Mutational analysis of an antibody Fv against tubulin-specific chaperone A

The target is tubulin-specific chaperone A from Mucoromycota: MSLRDLKIKTGVVVRLSKEEKSYHKEVEDQEKRIEKLAANGADSAVLNKEKEVLEESQRMIPDVQKRLKGAYEELRNLVNQKNPSWIGTKELTEAEKTLENVGSEIGAQNQK

The starting Fv is: VH: QITLKESGPTLVKPTQTLTLTCTFSGFSSSTDDFDDSWIRQPPGKALEWLASILYNGRKYYNPSLKSRLTVTKDTSKNQVVLTMTNMDPVDTATYYCARINIYYEEYWGQGTLVTVSS VL: DIQMTQSPSSLSTSVGDRVTITCRASQDIDDNLAWYQQKPGKAPKLLIYDADNLQSGVASRFSGSGSGTDFTFTISSLQPEDVATYFCQQTYSRRSTFGQGTKLEIK

In silico complex, binder last:
């Protein structure tokens, strides 16, 4: 496994972590939007369309969480090889930071 | 290396539909992790994001322009296409395409000025 | 929609000076903020992603900091080639938005 492979695997974890947070935000924002429209008397056609958007975003969360967990484990396995040629590289430092940050995030999701 | 080139009309009339194509060059076969975006900049003004098509095919549009925009991607041609309906003089801007890979390496086209006037 | 308020709108200073530009988000965006440099007639160039990560190939005099709603971009020692307009961008939402920009000039 090369230093480039380490950088690639780190980037995938970071990207998926932010994607997962983004879908949670999309769900939260869409819920608030539907609530406001309902309080303002929007008709059922409008509300049903907005609920379809909400459901689409909601379905993305379990999918991205599965991908994130897989990518995280792959990166963790790579770092645990303890390749001596990576010692002191910024790529290894970034991978370790990413595992620490995302590892606690994944653990929190599993509690729910 | 990797280059992006916007192509399409530089002058359109009000109410017409604008179609812009972004063509990617110099990129190898490992392109499946790119998110592609269209951004515009009116002369002397701020950047405005228009639309994105993500690596997983999911599309996002600027809410204030959503009904006017369509983005599509043809990976076999290395192209992303933006369609914007009902053009108005206020839509005069430089239009950029950009893409970002899984390492947060970002690439921009040089932009194309689209003027909307009678 | 997440509003990005950038200040100052313009700045004129001397070579070697420390430059500070700020960006405020209308809501908490965690660390999801990017900084761009745009020279006249050119496409924007990404300098900093996720608030404080320096992009590959970007000079070390550029830095970013902040989280939540308040973010700062710093040039530690201004060079002549740094004359440009600088923009922040929130990357928290895929429906991204940019600050209005800061035009940086040399006295």
């Amino acid at each position: 496994m090369s230093l480039r492979d380490l950088k690639i695997k780190t980037g995938v974890v970071v990207r998926l972590s932010k994607e997962e947070k983004s879908y949670h935000k999309e769900v939260e924002d869409q819920e608030k939007r539907i609530e406001k429209l309902a309080a303002n008397g929007a008709d059922s056609a409008v509300l049903n369309k907005e609920k379809e958007v909400l459901e689409e975003s909601q379905r993305m969360i379990p999918d991205v969480q599965k991908r994130l967990k897989g990518a995280y484990e792959e990166l963790r396995n790579l770092v645990n090889q303890k390749n001596p040629s990576w010692i002191g590289t910024k790529e290894l430092t970034e991978a370790e930071k990413t595992l620490e940050n995302v590892g606690s995030e994944i653990g929190a999701q599993n509690q729910k | 290396q990797i280059t992006l080139k916007e192509s399409g009309p530089t002058l359109v009339k009000p109410t017409q539909t604008l179609t812009l194509t972004c063509t990617f060059s110099g990129f190898s076969s490992s392109t499946d992790d790119f998110d592609d975006s269209w951004i515009r900049q009116p002369p002397g003004k701020a950047l405005e994001w228009l639309a994105s098509i993500l690596y997983n095919g999911r599309k996002y549009y600027n809410p204030s322009l959503k009904s006017r925009l369509t983005v599509t991607k043809d990976t076999s041609k290395n192209q992303v296409v933006l369609t914007m309906t009902n053009m108005d003089p206020v839509d005069t801007a430089t239009y950029y395409c950009a893409r970002i890979n899984i390492y947060y390496e970002e690439y921009w086209g040089q932009g194309t000025l689209v003027t909307v006037s009678s | 929609d997440i509003q990005m308020t950038q200040s100052p709108s313009s700045l004129s200073t001397s070579v070697g000076d420390r430059v500070t530009i700020t960006c405020r988000a209308s809501q908490d965006i965690d660390d999801n903020l990017a900084w761009y440099q745009q020279k006249p007639g050119k496409a924007p160039k990404l300098l900093i992603y996720d608030a404080d990560n320096l992009q590959s190939g970007v000079a070390s005099r550029f830095s970013g900091s902040g989280s939540g709603t308040d973010f700062t971009f710093t040039i530690s020692s201004l060079q002549p080639e740094d004359v440009a307009t600088y923009f922040c961008q929130q990357t928290y939402s895929r429906r991204s938005t940019f600050g209005q920009g800061t035009k940086l000039e040399i006295k």

The site is helical, with basic residues (R15, K18, K25), acidic residues (E19, E26) and hydrophobic surface (I8, V12, Y23, M60). Residues without a chain label belong to the target, and numbering runs sequentially along each chain rather than by an antibody scheme. All structures and binding changes are computed, not measured in the laboratory. Each variant is made from, and compared with, the best design so far, called the parent sequence.

1. Heavy-chain Y60R replaces a tyrosine hydrogen-bonded to E26, and light-chain Y92R one resting on K25. The pair seems to leave predicted affinity roughly intact. The Fv docks differently, with heavy-chain R60 skimming Y23, E56, S57 and M60, and light-chain R92 still against K25. The parent sequence is retained.

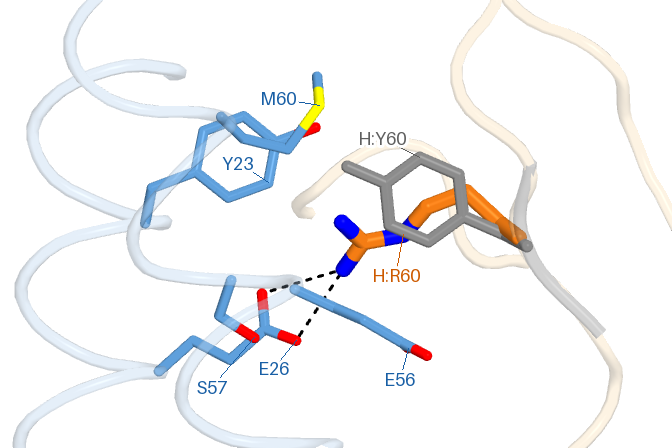
Heavy-chain Y60R near Y23, E26 and M60, with the parent overlaid on the new pose (old side chain gray, new orange, target residues blue). Only one of the repeated predictions is pictured each time, with dashes for its possible hydrogen bonds; some don't hold up in repeat predictions, and the text doesn't count them.

2. Heavy-chain Y55E replaces a ring that lies against R15 and hydrogen-bonds to E19, while light-chain D31S replaces a salt-bridge partner of K18. Given these mutations, the model would expect greatly diminished binding. No reliable pose emerges, so repulsion from E19 and weaker attraction to K18 remain conjectures.

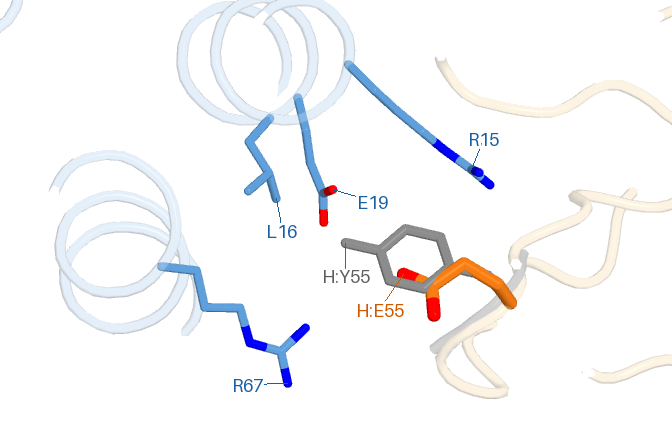
Heavy-chain Y55E near R15, E19 and R67, with the variant overlaid on the parent's pose.

3. Heavy-chain I100E alters a residue without stable target contact, and light-chain N32S one hydrogen-bonded to K18. If both were made, binding would probably be improved, according to the model. In a shifted pose, heavy-chain E100 takes over the R15 salt bridge from heavy-chain D35, while light-chain S32 only brushes K18. The new charge pair may help, although neither mutation is tested alone. Both are carried forward.

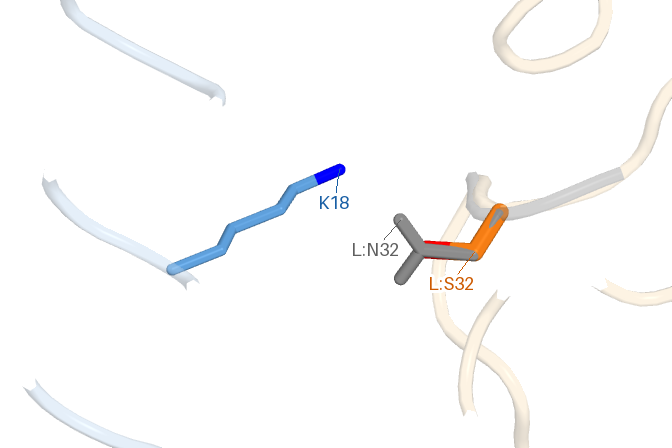
Light-chain N32S beside K18, with the parent overlaid on the new pose.

4. Heavy-chain S29L changes a residue with no lasting contact, and light-chain R94M one that touches Y23 and pairs with E26. The predicted effect on binding is favorable. Heavy-chain L29 remains unengaged, while light-chain M94 settles against E19. The pose shifts, returning R15 from heavy-chain E100 to heavy-chain D35 and restoring a hydrogen bond between heavy-chain Y55 and E19. Methionine may suit the aliphatic part of E19. This variant becomes the parent sequence.

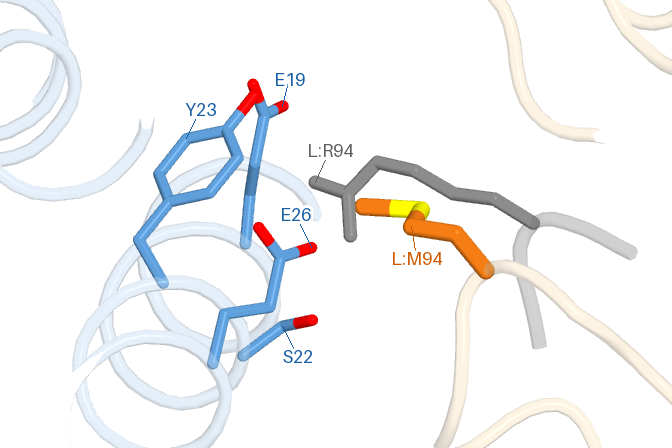
Light-chain R94M among E19, S22, Y23 and E26.

5. Light-chain S32D replaces a serine now hydrogen-bonded to K18, and light-chain M94H the methionine against E19. Modeling suggests that, upon these mutations, the Fv loses much of its affinity. Light-chain D32 forms a salt bridge with K18, but light-chain H94 scarcely reaches E19 and the pose moves. Lost nonpolar packing may outweigh the added charge pair.

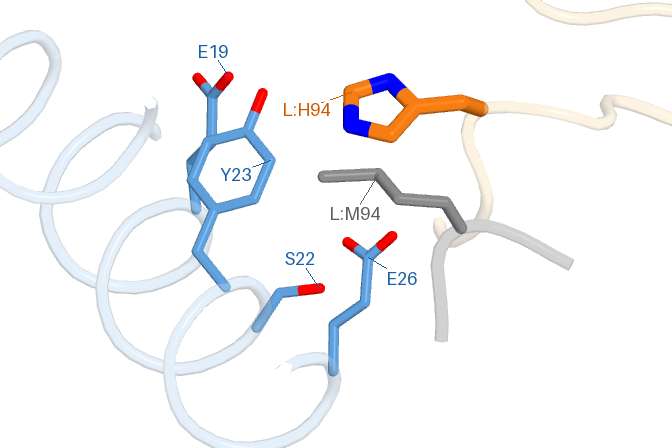
Light-chain M94H among E19, S22, Y23 and E26.

6. Light-chain Y49W enlarges a framework residue grazing K7, and light-chain S56H alters one with no steady contact. Together they seem to diminish predicted affinity sharply. The tryptophan lies against K7 and I8 and the histidine just reaches R4, but heavy-chain E105 loses its salt bridge to R4 and light-chain S32 its hydrogen bond to K18. These losses may contribute, though they do not clearly explain so large a decline.

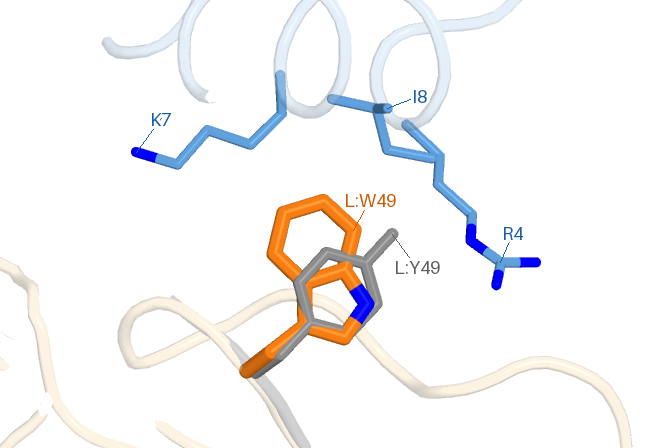
Light-chain Y49W near R4, K7 and I8, with the parent overlaid on the new pose.

7. Heavy-chain I102F replaces a residue packed against V12 and R15, and light-chain M94F one packed against E19. Given the two phenylalanines, the model would expect improved binding. Heavy-chain F102 keeps the same partners, light-chain F94 spans E19, S22 and Y23, and heavy-chain Y55 and Y103 gain hydrogen bonds to R67 and R4, respectively. Broad, rigid rings plausibly cover the helical surface more fully, though their contributions cannot be separated. Both enter the parent sequence.

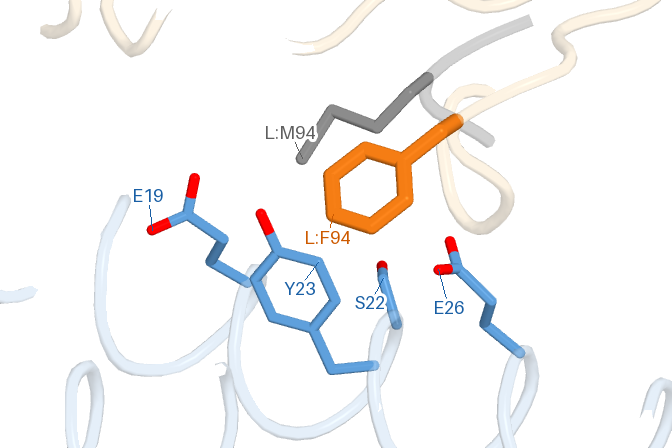
Light-chain M94F among E19, S22, Y23 and E26.

8. Heavy-chain R58A shortens an arginine that lies on Y23 and M60 and pairs with E26, while heavy-chain Y60N replaces another E26 partner. If these were made, predicted binding would be severely compromised. The alanine retains only M60, the asparagine grazes S57, and the pose shifts. Releasing both holds on E26 probably loosens this edge of the interface.

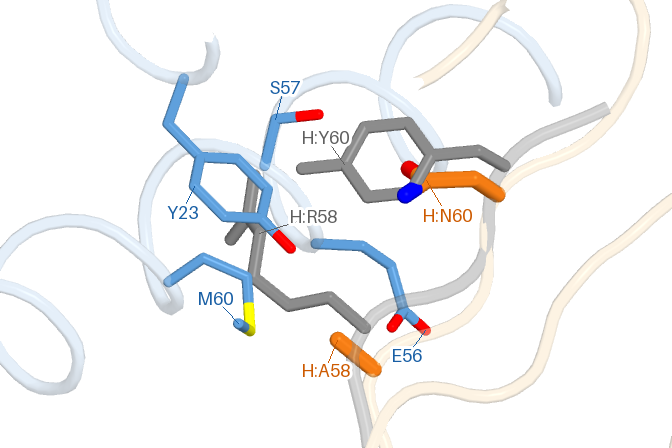
Heavy-chain R58A and Y60N near Y23, S57 and M60, with the parent overlaid on the new pose.

9. Light-chain S32D again replaces the serine bonded to K18, while light-chain F94K replaces the ring across E19, S22 and Y23. The computed effect on binding is unfavorable. The aspartate pairs with K18, but the lysine offers only a hydrogen bond to S22. Lost ring packing is a likely cause, although a cost from the aspartate, shared with variant 5, cannot be excluded.

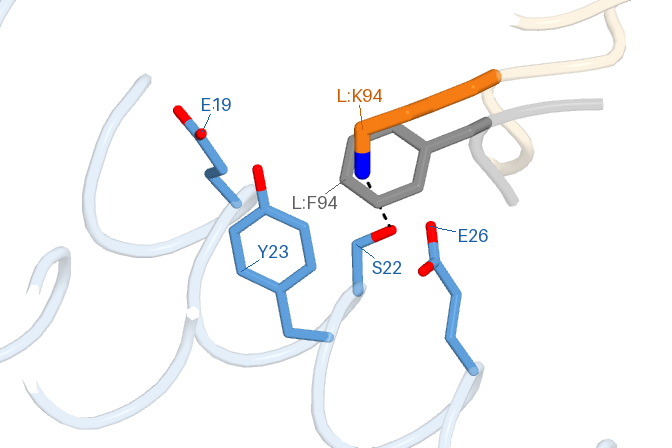
Light-chain F94K among E19, S22, Y23 and E26.

10. Heavy-chain Y55F replaces a tyrosine hydrogen-bonded to E19 and R67, and heavy-chain Y103R one contacting R4, K7 and I8. Modeling suggests that the Fv loses affinity. In a shifted pose, the phenylalanine hardly meets E19 or R67 and the arginine finds no stable partner. The missing hydroxyl may matter, as may placing a positive charge near R4 and K7.

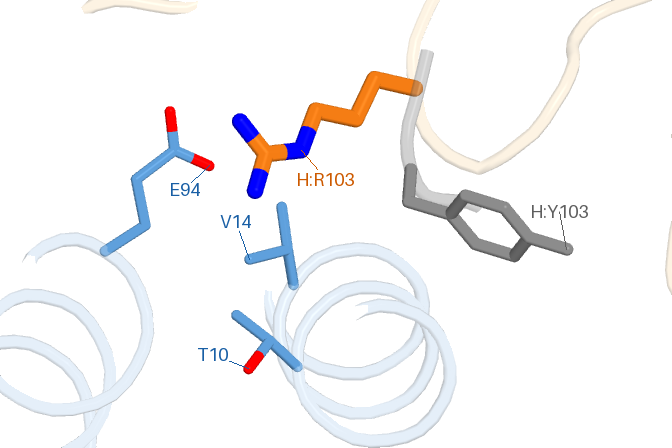
Heavy-chain Y103R with T10, V14 and E94, the parent overlaid on the new pose.

11. Heavy-chain F102A replaces the ring on V12 and R15, and light-chain F94K the ring on E19, S22 and Y23. The combination seems to diminish predicted affinity greatly. The pose moves, the alanine keeps only R15, and the lysine merely skirts S22 and E26. Stripping hydrophobic surface from both CDR3 loops probably accounts for the decline.

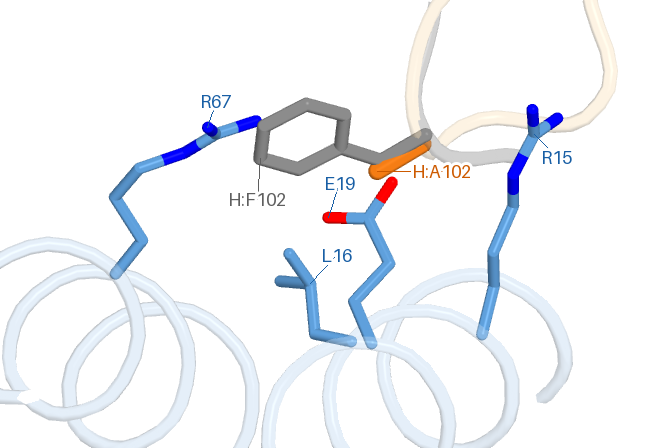
Heavy-chain F102A near R15, L16 and E19, with the parent overlaid on the new pose.

12. Heavy-chain D35W and light-chain D31E replace aspartates paired with R15 and K18, respectively. Given these mutations, the model would expect diminished binding. The tryptophan rests against R15, which now pairs with heavy-chain E100, while light-chain E31 makes no lasting contact. Keeping the charge does not keep the K18 bridge, suggesting that side-chain length matters there.

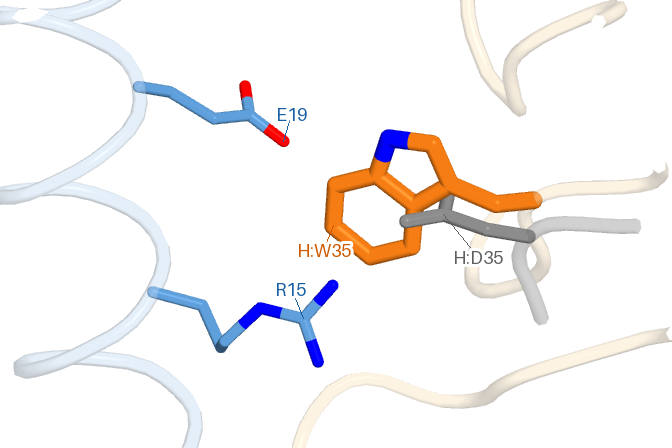
Heavy-chain D35W beside R15 and E19.

13. Light-chain L54Q changes a residue grazing K90, and light-chain Y92D one that rests on K25 and bonds through its backbone to S22. The predicted effect on binding is unfavorable. The K90 and S22 contacts persist and the aspartate pairs with K25, but light-chain I2 loses K25 and light-chain D30 its bridge to K21. The new charge pair apparently fails to repay these losses.

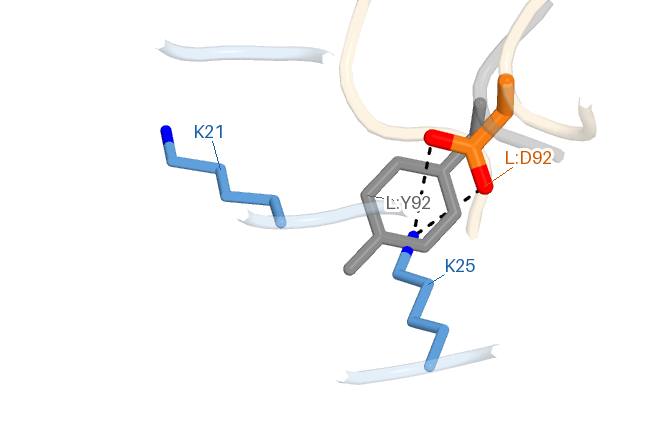
Light-chain Y92D beside K21 and K25.

14. Heavy-chain L54D alters a residue just reaching R15, and heavy-chain Y55T the tyrosine engaging R15, E19 and R67. Modeling suggests that the Fv suffers a large loss of affinity. The aspartate only brushes R67, the threonine has no stable contact, and the shifted pose takes heavy-chain R58 off Y23 and M60. Threonine is probably too short to stand in for tyrosine.

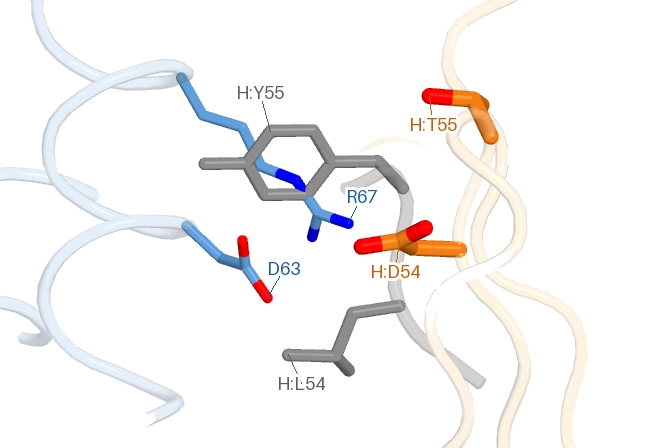
Heavy-chain Y55T and L54D near D63 and R67, with the parent overlaid on the new pose.

15. Heavy-chain R58E reverses the charge of a residue contacting Y23, E26 and M60, and light-chain Y92L replaces the tyrosine at S22 and K25. If both were made, modeled binding would be heavily compromised. The Fv adopts a different pose, with the glutamate unengaged and the leucine against K18. Repulsion from E26 is a plausible cause.

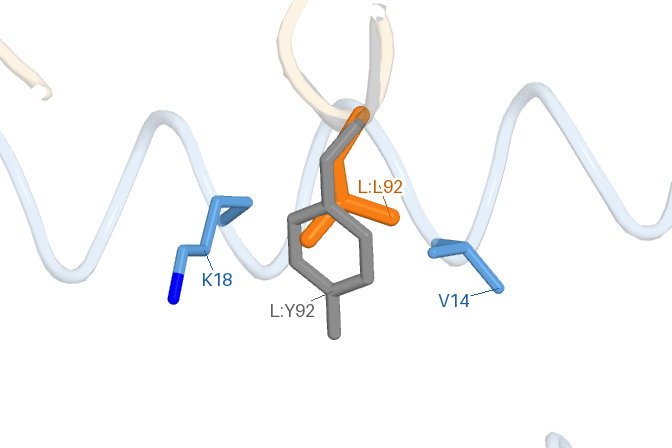
Light-chain Y92L near V14 and K18, with the parent overlaid on the new pose.

The best design overall is variant 7: VH: QITLKESGPTLVKPTQTLTLTCTFSGFSLSTDDFDDSWIRQPPGKALEWLASILYNGRKYYNPSLKSRLTVTKDTSKNQVVLTMTNMDPVDTATYYCARENFYYEEYWGQGTLVTVSS VL: DIQMTQSPSSLSTSVGDRVTITCRASQDIDDSLAWYQQKPGKAPKLLIYDADNLQSGVASRFSGSGSGTDFTFTISSLQPEDVATYFCQQTYSFRSTFGQGTKLEIK

It carries heavy-chain S29L, I100E and I102F with light-chain N32S and R94F. Its interface is confidently modeled, and its predicted binding is far better than that of the starting Fv.

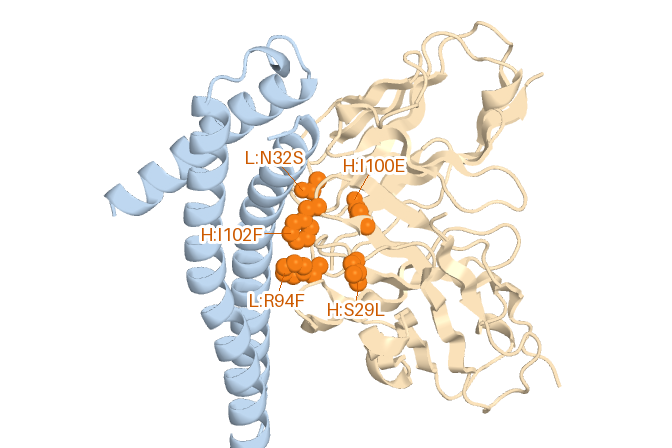
The final complex, with the target pale blue, the Fv pale orange and side chains that differ from the start as orange spheres.

Because mutations come in pairs, preferences at single positions are inferences. The predictions favor phenylalanine at heavy-chain 102, against V12 and R15, and at light-chain 94, across E19, S22 and Y23. They favor tyrosine where packing and hydrogen bonding combine, at heavy-chain 55 (R15, E19, R67) and heavy-chain 103 (R4, K7, I8). Charge is best matched by heavy-chain R58 facing E26, heavy-chain D35 facing R15 and light-chain D31 facing K18. The predictions disfavor shrinking these rings, placing histidine or lysine at light-chain 94, and removing or reversing the charge at heavy-chain 58. Extra salt bridges to the target's lysines bring no predicted gain when they come at the expense of packing.